# Edits to a nanobody designed against riboflavin kinase

The target is bacterial riboflavin kinase: MGKRAGRNPDKKQFGKGLKMTGTVVSGLGVSASFLAIPWVNEQINQKLNFSPYYGTLNIDVHDPNIQKALKKQKSERIVPAEKDFCDALLFGGVIAGRYRCGIILPLVSGYPESILEVVAPVHLKHALGIKDGDGVEVEVQVHV

The starting nanobody, numbered sequentially rather than by an antibody scheme, is: EVQLVESGGGLVQAGGSLRLSCVASGIITDKNLMAWYRQPPGNERDWVATIYKSNLVYADSVKGRFTVSRDNAKNTLYLQMNSLEPEDTATYYCWDFKRNIWGQGTLVTVSS

Structure prediction before any mutation:
């Protein structure tokens, strides 16, 4: 079995993030139940190197094409252990210029097109002192 | 057409206990991810506990005081709440992930 090489030099394209500003919104509030599943939080830990707080910050970036654009990018993936769950794409990022985070994009039909779900090792609303309606910047690490 | 019906809420003194029930009108199994959420007056709905197969996971604010369990033969999800605090005052909802359905909620009021 050969050694996995270190990070590929061709990843110079990965040094730029896609910066955007969005509005904090409420979702249905069920992300904690999803993140509590071991194969979810373990894959986030393995791929982004942090243990997630069980909750997400939902951000409306007001761009109905953002998820289509992200789906064209190379990303990590959360793969379900069970057939009842869908795959999700997973990107690294930085929220508010301060916190490492992940952006989770569930691959489900009818998922709201301009919403980014942000997961982090801390409770972001508390850590940033923000609430629904506030603006926030997020940088999504993408390949170009 | 499966429905979830919560019961067991009420007024209780701080330090007291309540047991909530959530009865499903259809079959539930260990493969159903089910959860309890609560909505304090004037606030967002907060996650309380999740049960999925043998995994029982709790929000930090209730860990050690609340216990979620399930009786598949009765199609019932339970939340045993001990050492209740005024901050536990909320409407408690059960949720079934697979069917994406919520119960109507049951009000718990904890007085000081």
């Amino acid at each position: 079995m050969g050694k996995r090489a270190g990070r590929n030099p061709d990843k110079k394209q990965f040094g730029k993030g896609l910066k955007m500003t969005g509005t904090v919104v409420s979702g249905l509030g069920v992300s904690a139940s999803f993140l509590a599943i071991p194969w979810v939080n373990e894959q986030i830990n393995q791929k982004l190197n942090f243990s997630p707080y069980y909750g997400t910050l939902n951000i409306d970036v007001h761009d109905p094409n953002i998820q289509k654009a992200l789906k064209k990018q190379k990303s990590e993936r959360i793969v379900p252990a069970e057939k009842d769950f869908c795959d999700a794409l997973l990107f690294g990022g930085v929220i508010a210029g301060r916190y490492r985070c992940g952006i989770i994009l569930p691959l489900v039909s009818g998922y709201p097109e301009s919403i980014l779900e942000v997961v982090a090792p801390v409770h972001l609303k508390h850590a940033l002192g923000i609430k629904d309606g506030d603006g926030v910047e997020v940088e999504v690490q993408v390949h170009v | 057409e499966v429905q979830l019906v919560e019961s067991g809420g009420g007024l209780v003194q701080a330090g007291g206990s309540l047991r909530l029930s959530c009865v499903a009108s259809g079959i539930i199994t260990d493969k159903n991810l089910m959860a309890w959420y609560r909505q304090p007056p004037g606030n967002e709905r907060d996650w309380v506990a999740t049960i999925y197969k043998s995994n029982l996971v709790y929000a930090d604010s209730v860990k050690g005081r609340f216990t979620v369990s399930r009786d598949n033969a009765k199609n019932t999800l339970y939340l045993q709440m001990n050492s209740l605090e005024p901050e536990d005052t909320a409407t408690y909802y059960c949720w079934d992930f697979k069917r994406n359905i919520w119960g109507q909620g049951t009000l718990v009021t904890v007085s000081s």

All structures and binding effects described here, however plausible, are computed rather than measured.

## Y52Q and V57F

In the presence of Y52Q and V57F, both in CDR2, predicted binding appears greatly diminished. In the starting binder, Tyr52 rests against the target's Glu82 and Phe85, and Val57 against its Ala36. The candidate cannot be placed reliably on the target, and neither edit can be blamed alone.

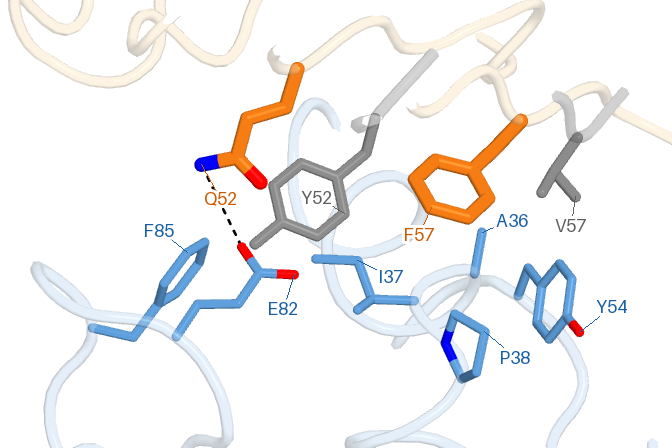
Y52Q and V57F near target Ala36, Glu82 and Phe85, with old side chains gray, new ones orange and target residues blue. Dashes in these pictures mark polar contacts in a single prediction; the text counts only contacts that most of the models share.

## L33T and W95I

L33T in CDR1 with W95I in CDR3 gives a far worse predicted binder. The binder's Leu33 covers target Ile37 and Phe85, while its Trp95 lies against target Val30 and Ser33. Both replacements remove nonpolar surface, which may be why no dependable binding arrangement emerges.

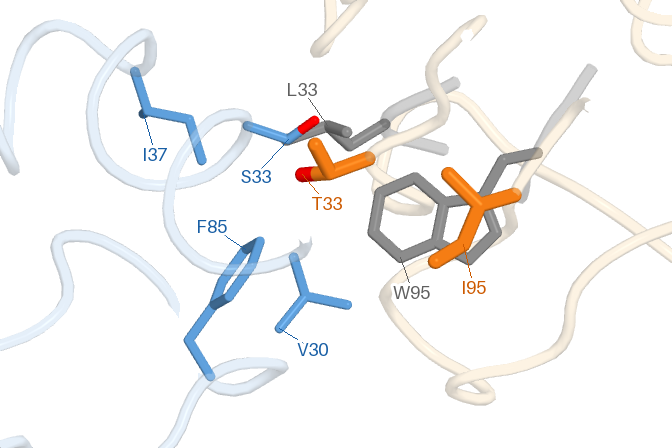
L33T and W95I with target Val30, Ser33, Ile37 and Phe85.

## K31H

K31H, in CDR1, is predicted to be neutral for binding. The binder's Lys31 has no persistent partner, and histidine only grazes target Asp84, so little is lost or gained. The starting design remains the running best.

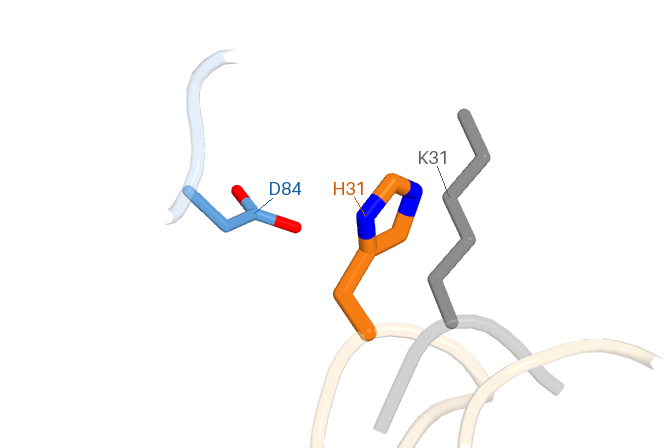
K31H beside target Asp84.

## L33V and F97L

With L33V in CDR1 and F97L in CDR3, modelled binding appears greatly enhanced. The shorter Val33 of the binder keeps its contact with target Ile37 but gives up Phe85. Binder Leu97 touches target Phe34 as well as Phe85, whereas phenylalanine reached only the latter.

Elsewhere, binder Thr50 gains contact with target Ala36 as binder Trp47 loses it, binder Tyr52 trades target Phe85 for Trp39, and binder Tyr37 loses a hydrogen bond to the backbone of target Gly29. The smaller side chains may let the surfaces settle together better, though their contributions cannot be separated. Both edits enter the running best.

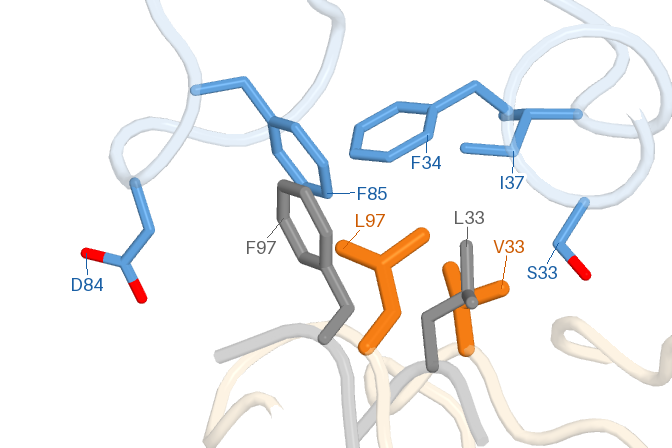
L33V and F97L with target Phe34, Ile37 and Phe85.

## Y52F

Y52F yields a worse binder in the prediction. In the running best, Tyr52 lies against target Ile37, Pro38, Trp39 and Glu82, and forms a hydrogen bond with that glutamate. Phenylalanine retains only the packing with Ile37 and Glu82, suggesting that the hydroxyl both supplies a polar link and positions the ring.

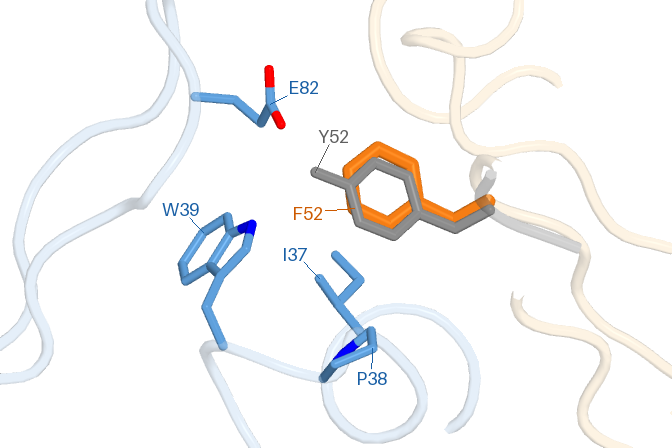
Y52F with target Ile37, Pro38, Trp39 and Glu82.

## Y52K

Y52K is computed to be strongly unfavorable for binding. Lysine could in principle pair with target Glu82, yet the candidate finds no convincing placement. A flexible, charged chain is probably a poor substitute for a ring against target Ile37, Pro38 and Trp39.

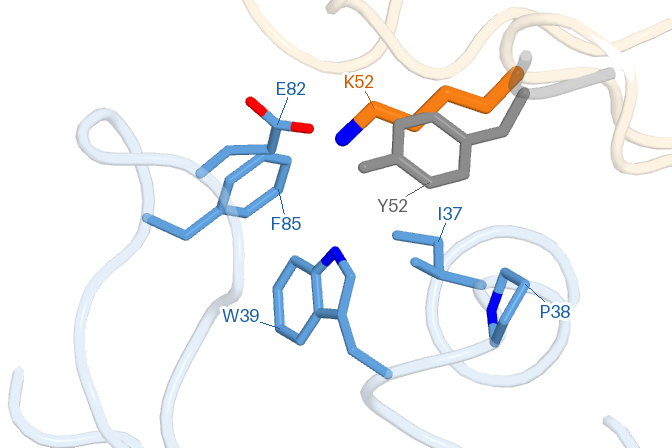
Y52K laid onto the earlier design's pose, near target Ile37, Pro38, Trp39 and Glu82.

## V33D

In the presence of V33D, predicted binding appears essentially unaffected. Aspartate abandons the valine's contact with target Ile37 and finds no steady partner, while binder Thr50 and Asn55 lose their packing with target Ala36 and Pro38, respectively. A salt bridge from binder Glu44 to target Lys125 and a contact from binder Leu97 to target Ser33 may compensate. The running best keeps Val33.

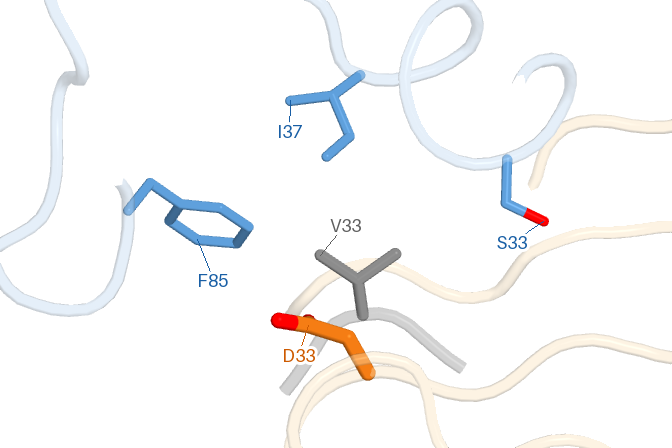
V33D with target Ser33, Ile37 and Phe85.

## N55S

N55S, in CDR2, makes a better predicted binder and is carried forward. Asparagine and serine both sit against target Pro38, so the contacts do not explain the gain. The smaller residue may simply fit more easily beside the proline ring.

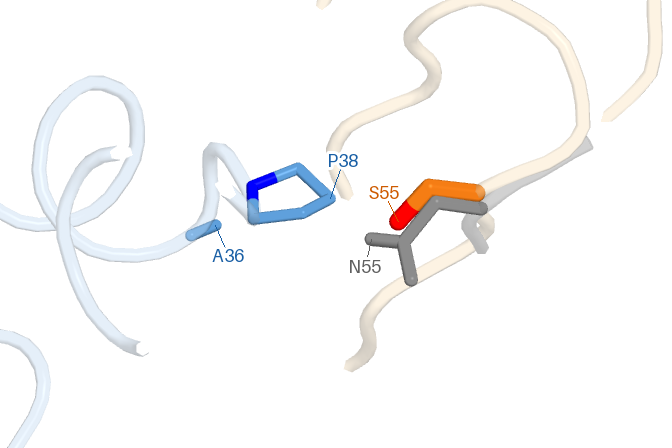
N55S with target Ala36 and Pro38.

## S55Y

S55Y is expected to be strongly unfavorable for binding. Tyrosine still touches target Pro38, as serine does, so no lost contact accounts for the decline. The result is consistent with limited room at this position.

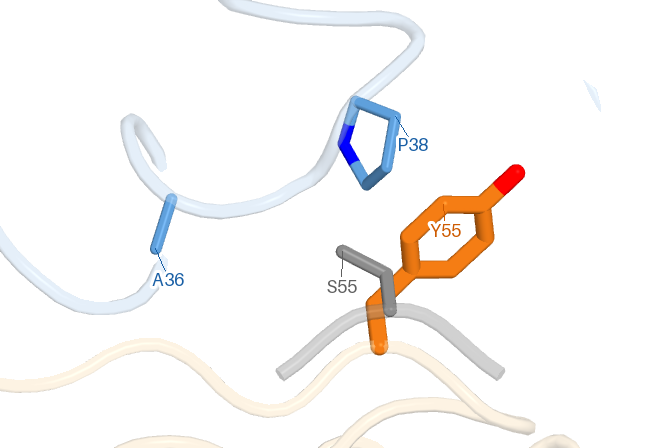
S55Y with target Ala36 and Pro38.

## T50H and S55I

With T50H and S55I together in CDR2, computed binding appears sharply diminished. The binder's Thr50 hydrogen-bonds to target Ser33 and nestles against it and Ala36, while binder Ser55 meets target Pro38. The candidate has no trustworthy bound structure, perhaps because one or both of the larger residues crowd the interface.

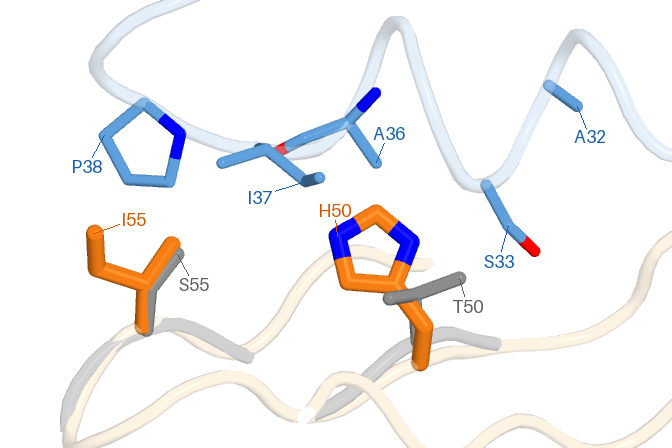
T50H and S55I laid onto the earlier design's pose, near target Ser33, Ala36 and Pro38.

## L97H

L97H produces a much worse predicted binder. Histidine keeps the leucine's contact with target Phe85 but loses Phe34, and its polar ring probably suits this aromatic patch less well. Binder Val33 now reaches target Phe85, and binder Tyr37 regains its hydrogen bond to the backbone of target Gly29, but these gains do not rescue the candidate.

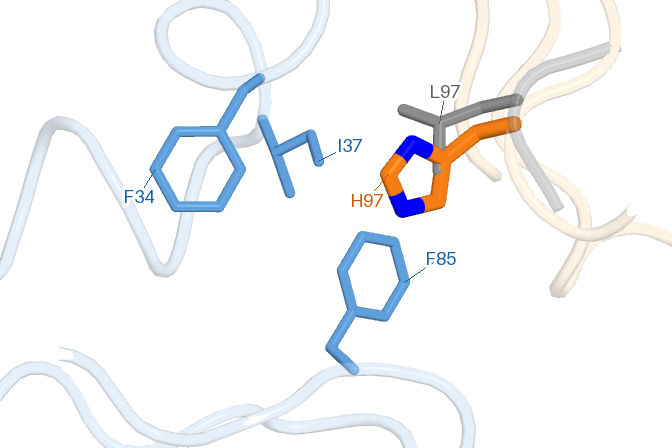
L97H with target Phe34, Ile37 and Phe85.

## Y52R

Y52R is predicted to be highly unfavorable for binding. As with lysine, no reliable complex is obtained. Positive charge near target Glu82 apparently cannot replace the tyrosine's combination of ring packing and hydrogen bonding.

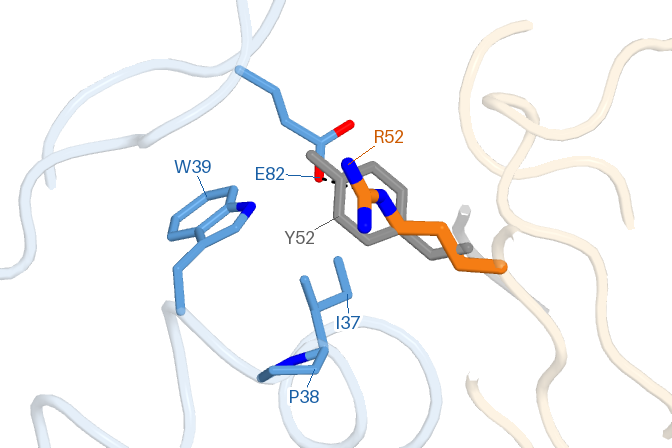
Y52R with target Ile37, Pro38, Trp39 and Glu82.

## K53P

In the presence of K53P, in CDR2, modelled binding appears greatly diminished. The salt bridge from binder Lys53 to target Glu82 disappears, and proline makes no lasting contact. The binder's Val33, Thr50 and Tyr52 also lose their packing with target Ile37, Ala36 and Pro38, respectively. New contacts, including a salt bridge between binder Glu44 and target Lys125, fail to compensate. Proline may distort the loop as well as removing its charge.

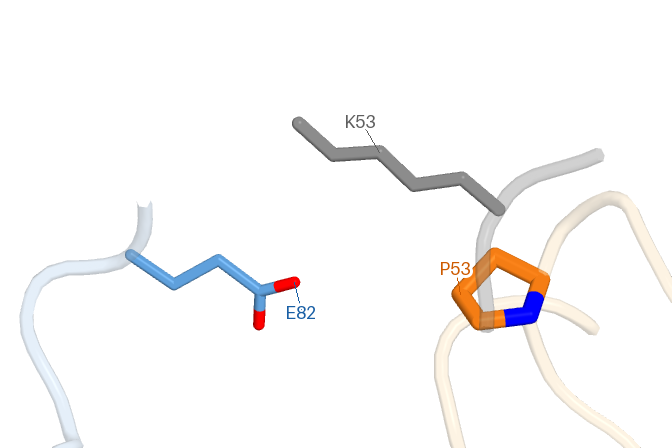
K53P beside target Glu82.

## T50V

T50V gives a far worse binder in the prediction. Valine has nearly the shape of threonine and preserves the packing with target Ser33 and Ala36, but it cannot hydrogen-bond to that serine. Although binder Tyr37 adds packing there, the missing hydroxyl is the likely cause of the decline.

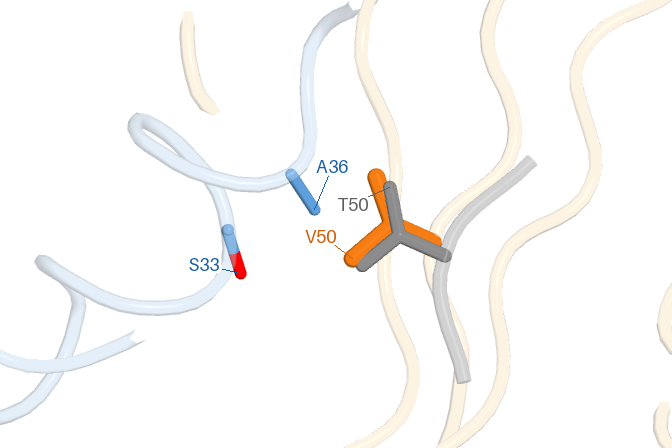
T50V with target Ser33 and Ala36.

## K31H on the edited background

K31H, now made alongside L33V, F97L and N55S, is predicted to be favorable for binding. Here the binder's Lys31 already leans on target Glu82, and histidine keeps that contact while adding a hydrogen bond. In the starting design, histidine merely brushed target Asp84, so its value seems to depend on how the intervening edits position CDR1. The edit joins the running best.

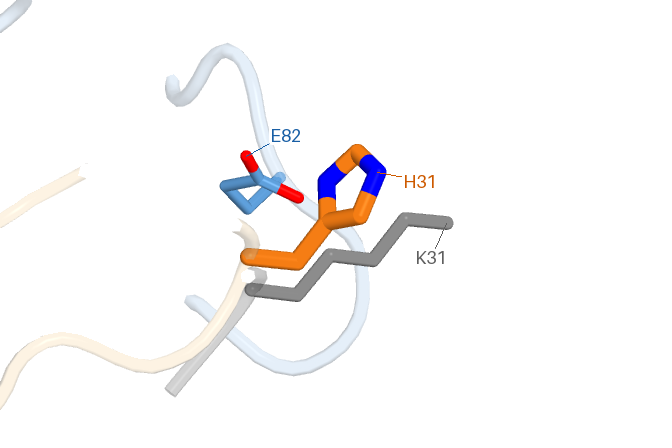
K31H beside target Glu82.

## Y52E and V57A

With Y52E and V57A, predicted binding appears greatly diminished. Binder Glu52 forfeits the tyrosine's contacts and brings a negative charge close to target Glu82, which also loses its links to binder His31 and Lys53. Binder Ala57 scarcely reaches target Ala36 and Tyr54, both of which valine covered. Charge repulsion and poorer packing may each contribute.

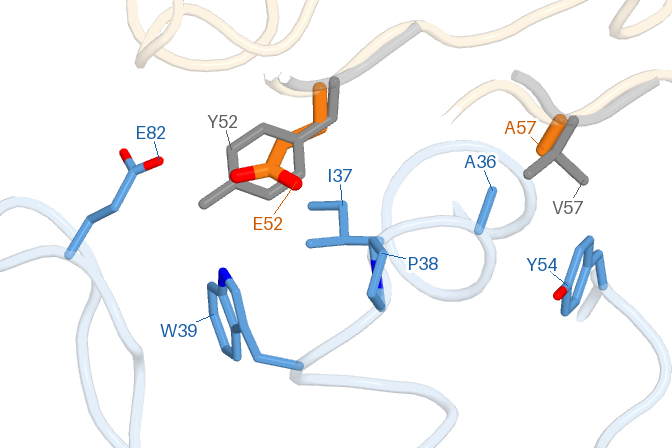
Y52E and V57A with target Ala36, Trp39, Tyr54 and Glu82.

## H31E and L97Q

H31E with L97Q makes a much worse computed binder. Binder Glu31 replaces the histidine's hydrogen bond to target Glu82 with a nearby like charge. Binder Gln97 still meets target Phe34 and Phe85, though no longer Ser33, and sets a polar amide against their rings. Binder Tyr52 also loses touch with target Trp39. Either edit could be responsible, and neither is kept.

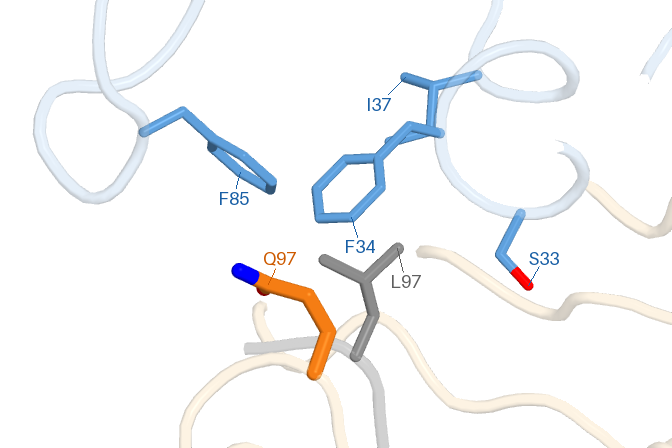
L97Q with target Ser33, Phe34, Ile37 and Phe85.

## The design with K31H, L33V, N55S and F97L

The overall best design, predicted to bind far better than the starting nanobody, is: EVQLVESGGGLVQAGGSLRLSCVASGIITDHNVMAWYRQPPGNERDWVATIYKSSLVYADSVKGRFTVSRDNAKNTLYLQMNSLEPEDTATYYCWDLKRNIWGQGTLVTVSS

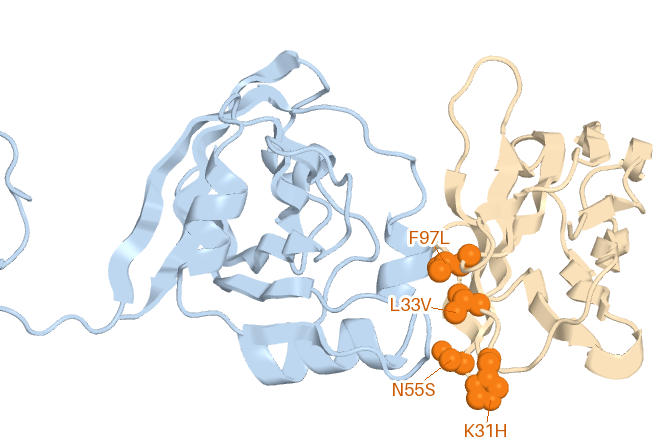
The whole final complex, with the target pale blue, the binder pale orange and the side chains changed by K31H, L33V, N55S and F97L as orange spheres.

The predictions favor a binder that surrounds target Glu82 with complementary partners: hydrogen bonds from His31 and Tyr52, and a salt bridge from Lys53. At binder position 52, tyrosine is preferred to every alternative tried, its ring also covering target Ile37, Pro38 and Trp39. They further favor a small hydroxyl-bearing residue at binder position 50 for target Ser33, a small one at 55 beside target Pro38, and nonpolar leucine at 97 against target Phe34 and Phe85. Binder position 33 seems more tolerant.

The binder's Tyr37, Trp47, Val57, Trp95 and Trp102 supply further modelled packing around target Val30, Ala32, Ala36 and Tyr54, and its Lys98 pairs with target Asp84, although no candidate tests these residues individually. The predictions argue against charged residues at binder position 52, proline at 53, bulk at 55, polar residues at 97 and loss of the hydroxyl at 50. On the evidence of paired edits, they also disfavor acidic side chains near target Glu82.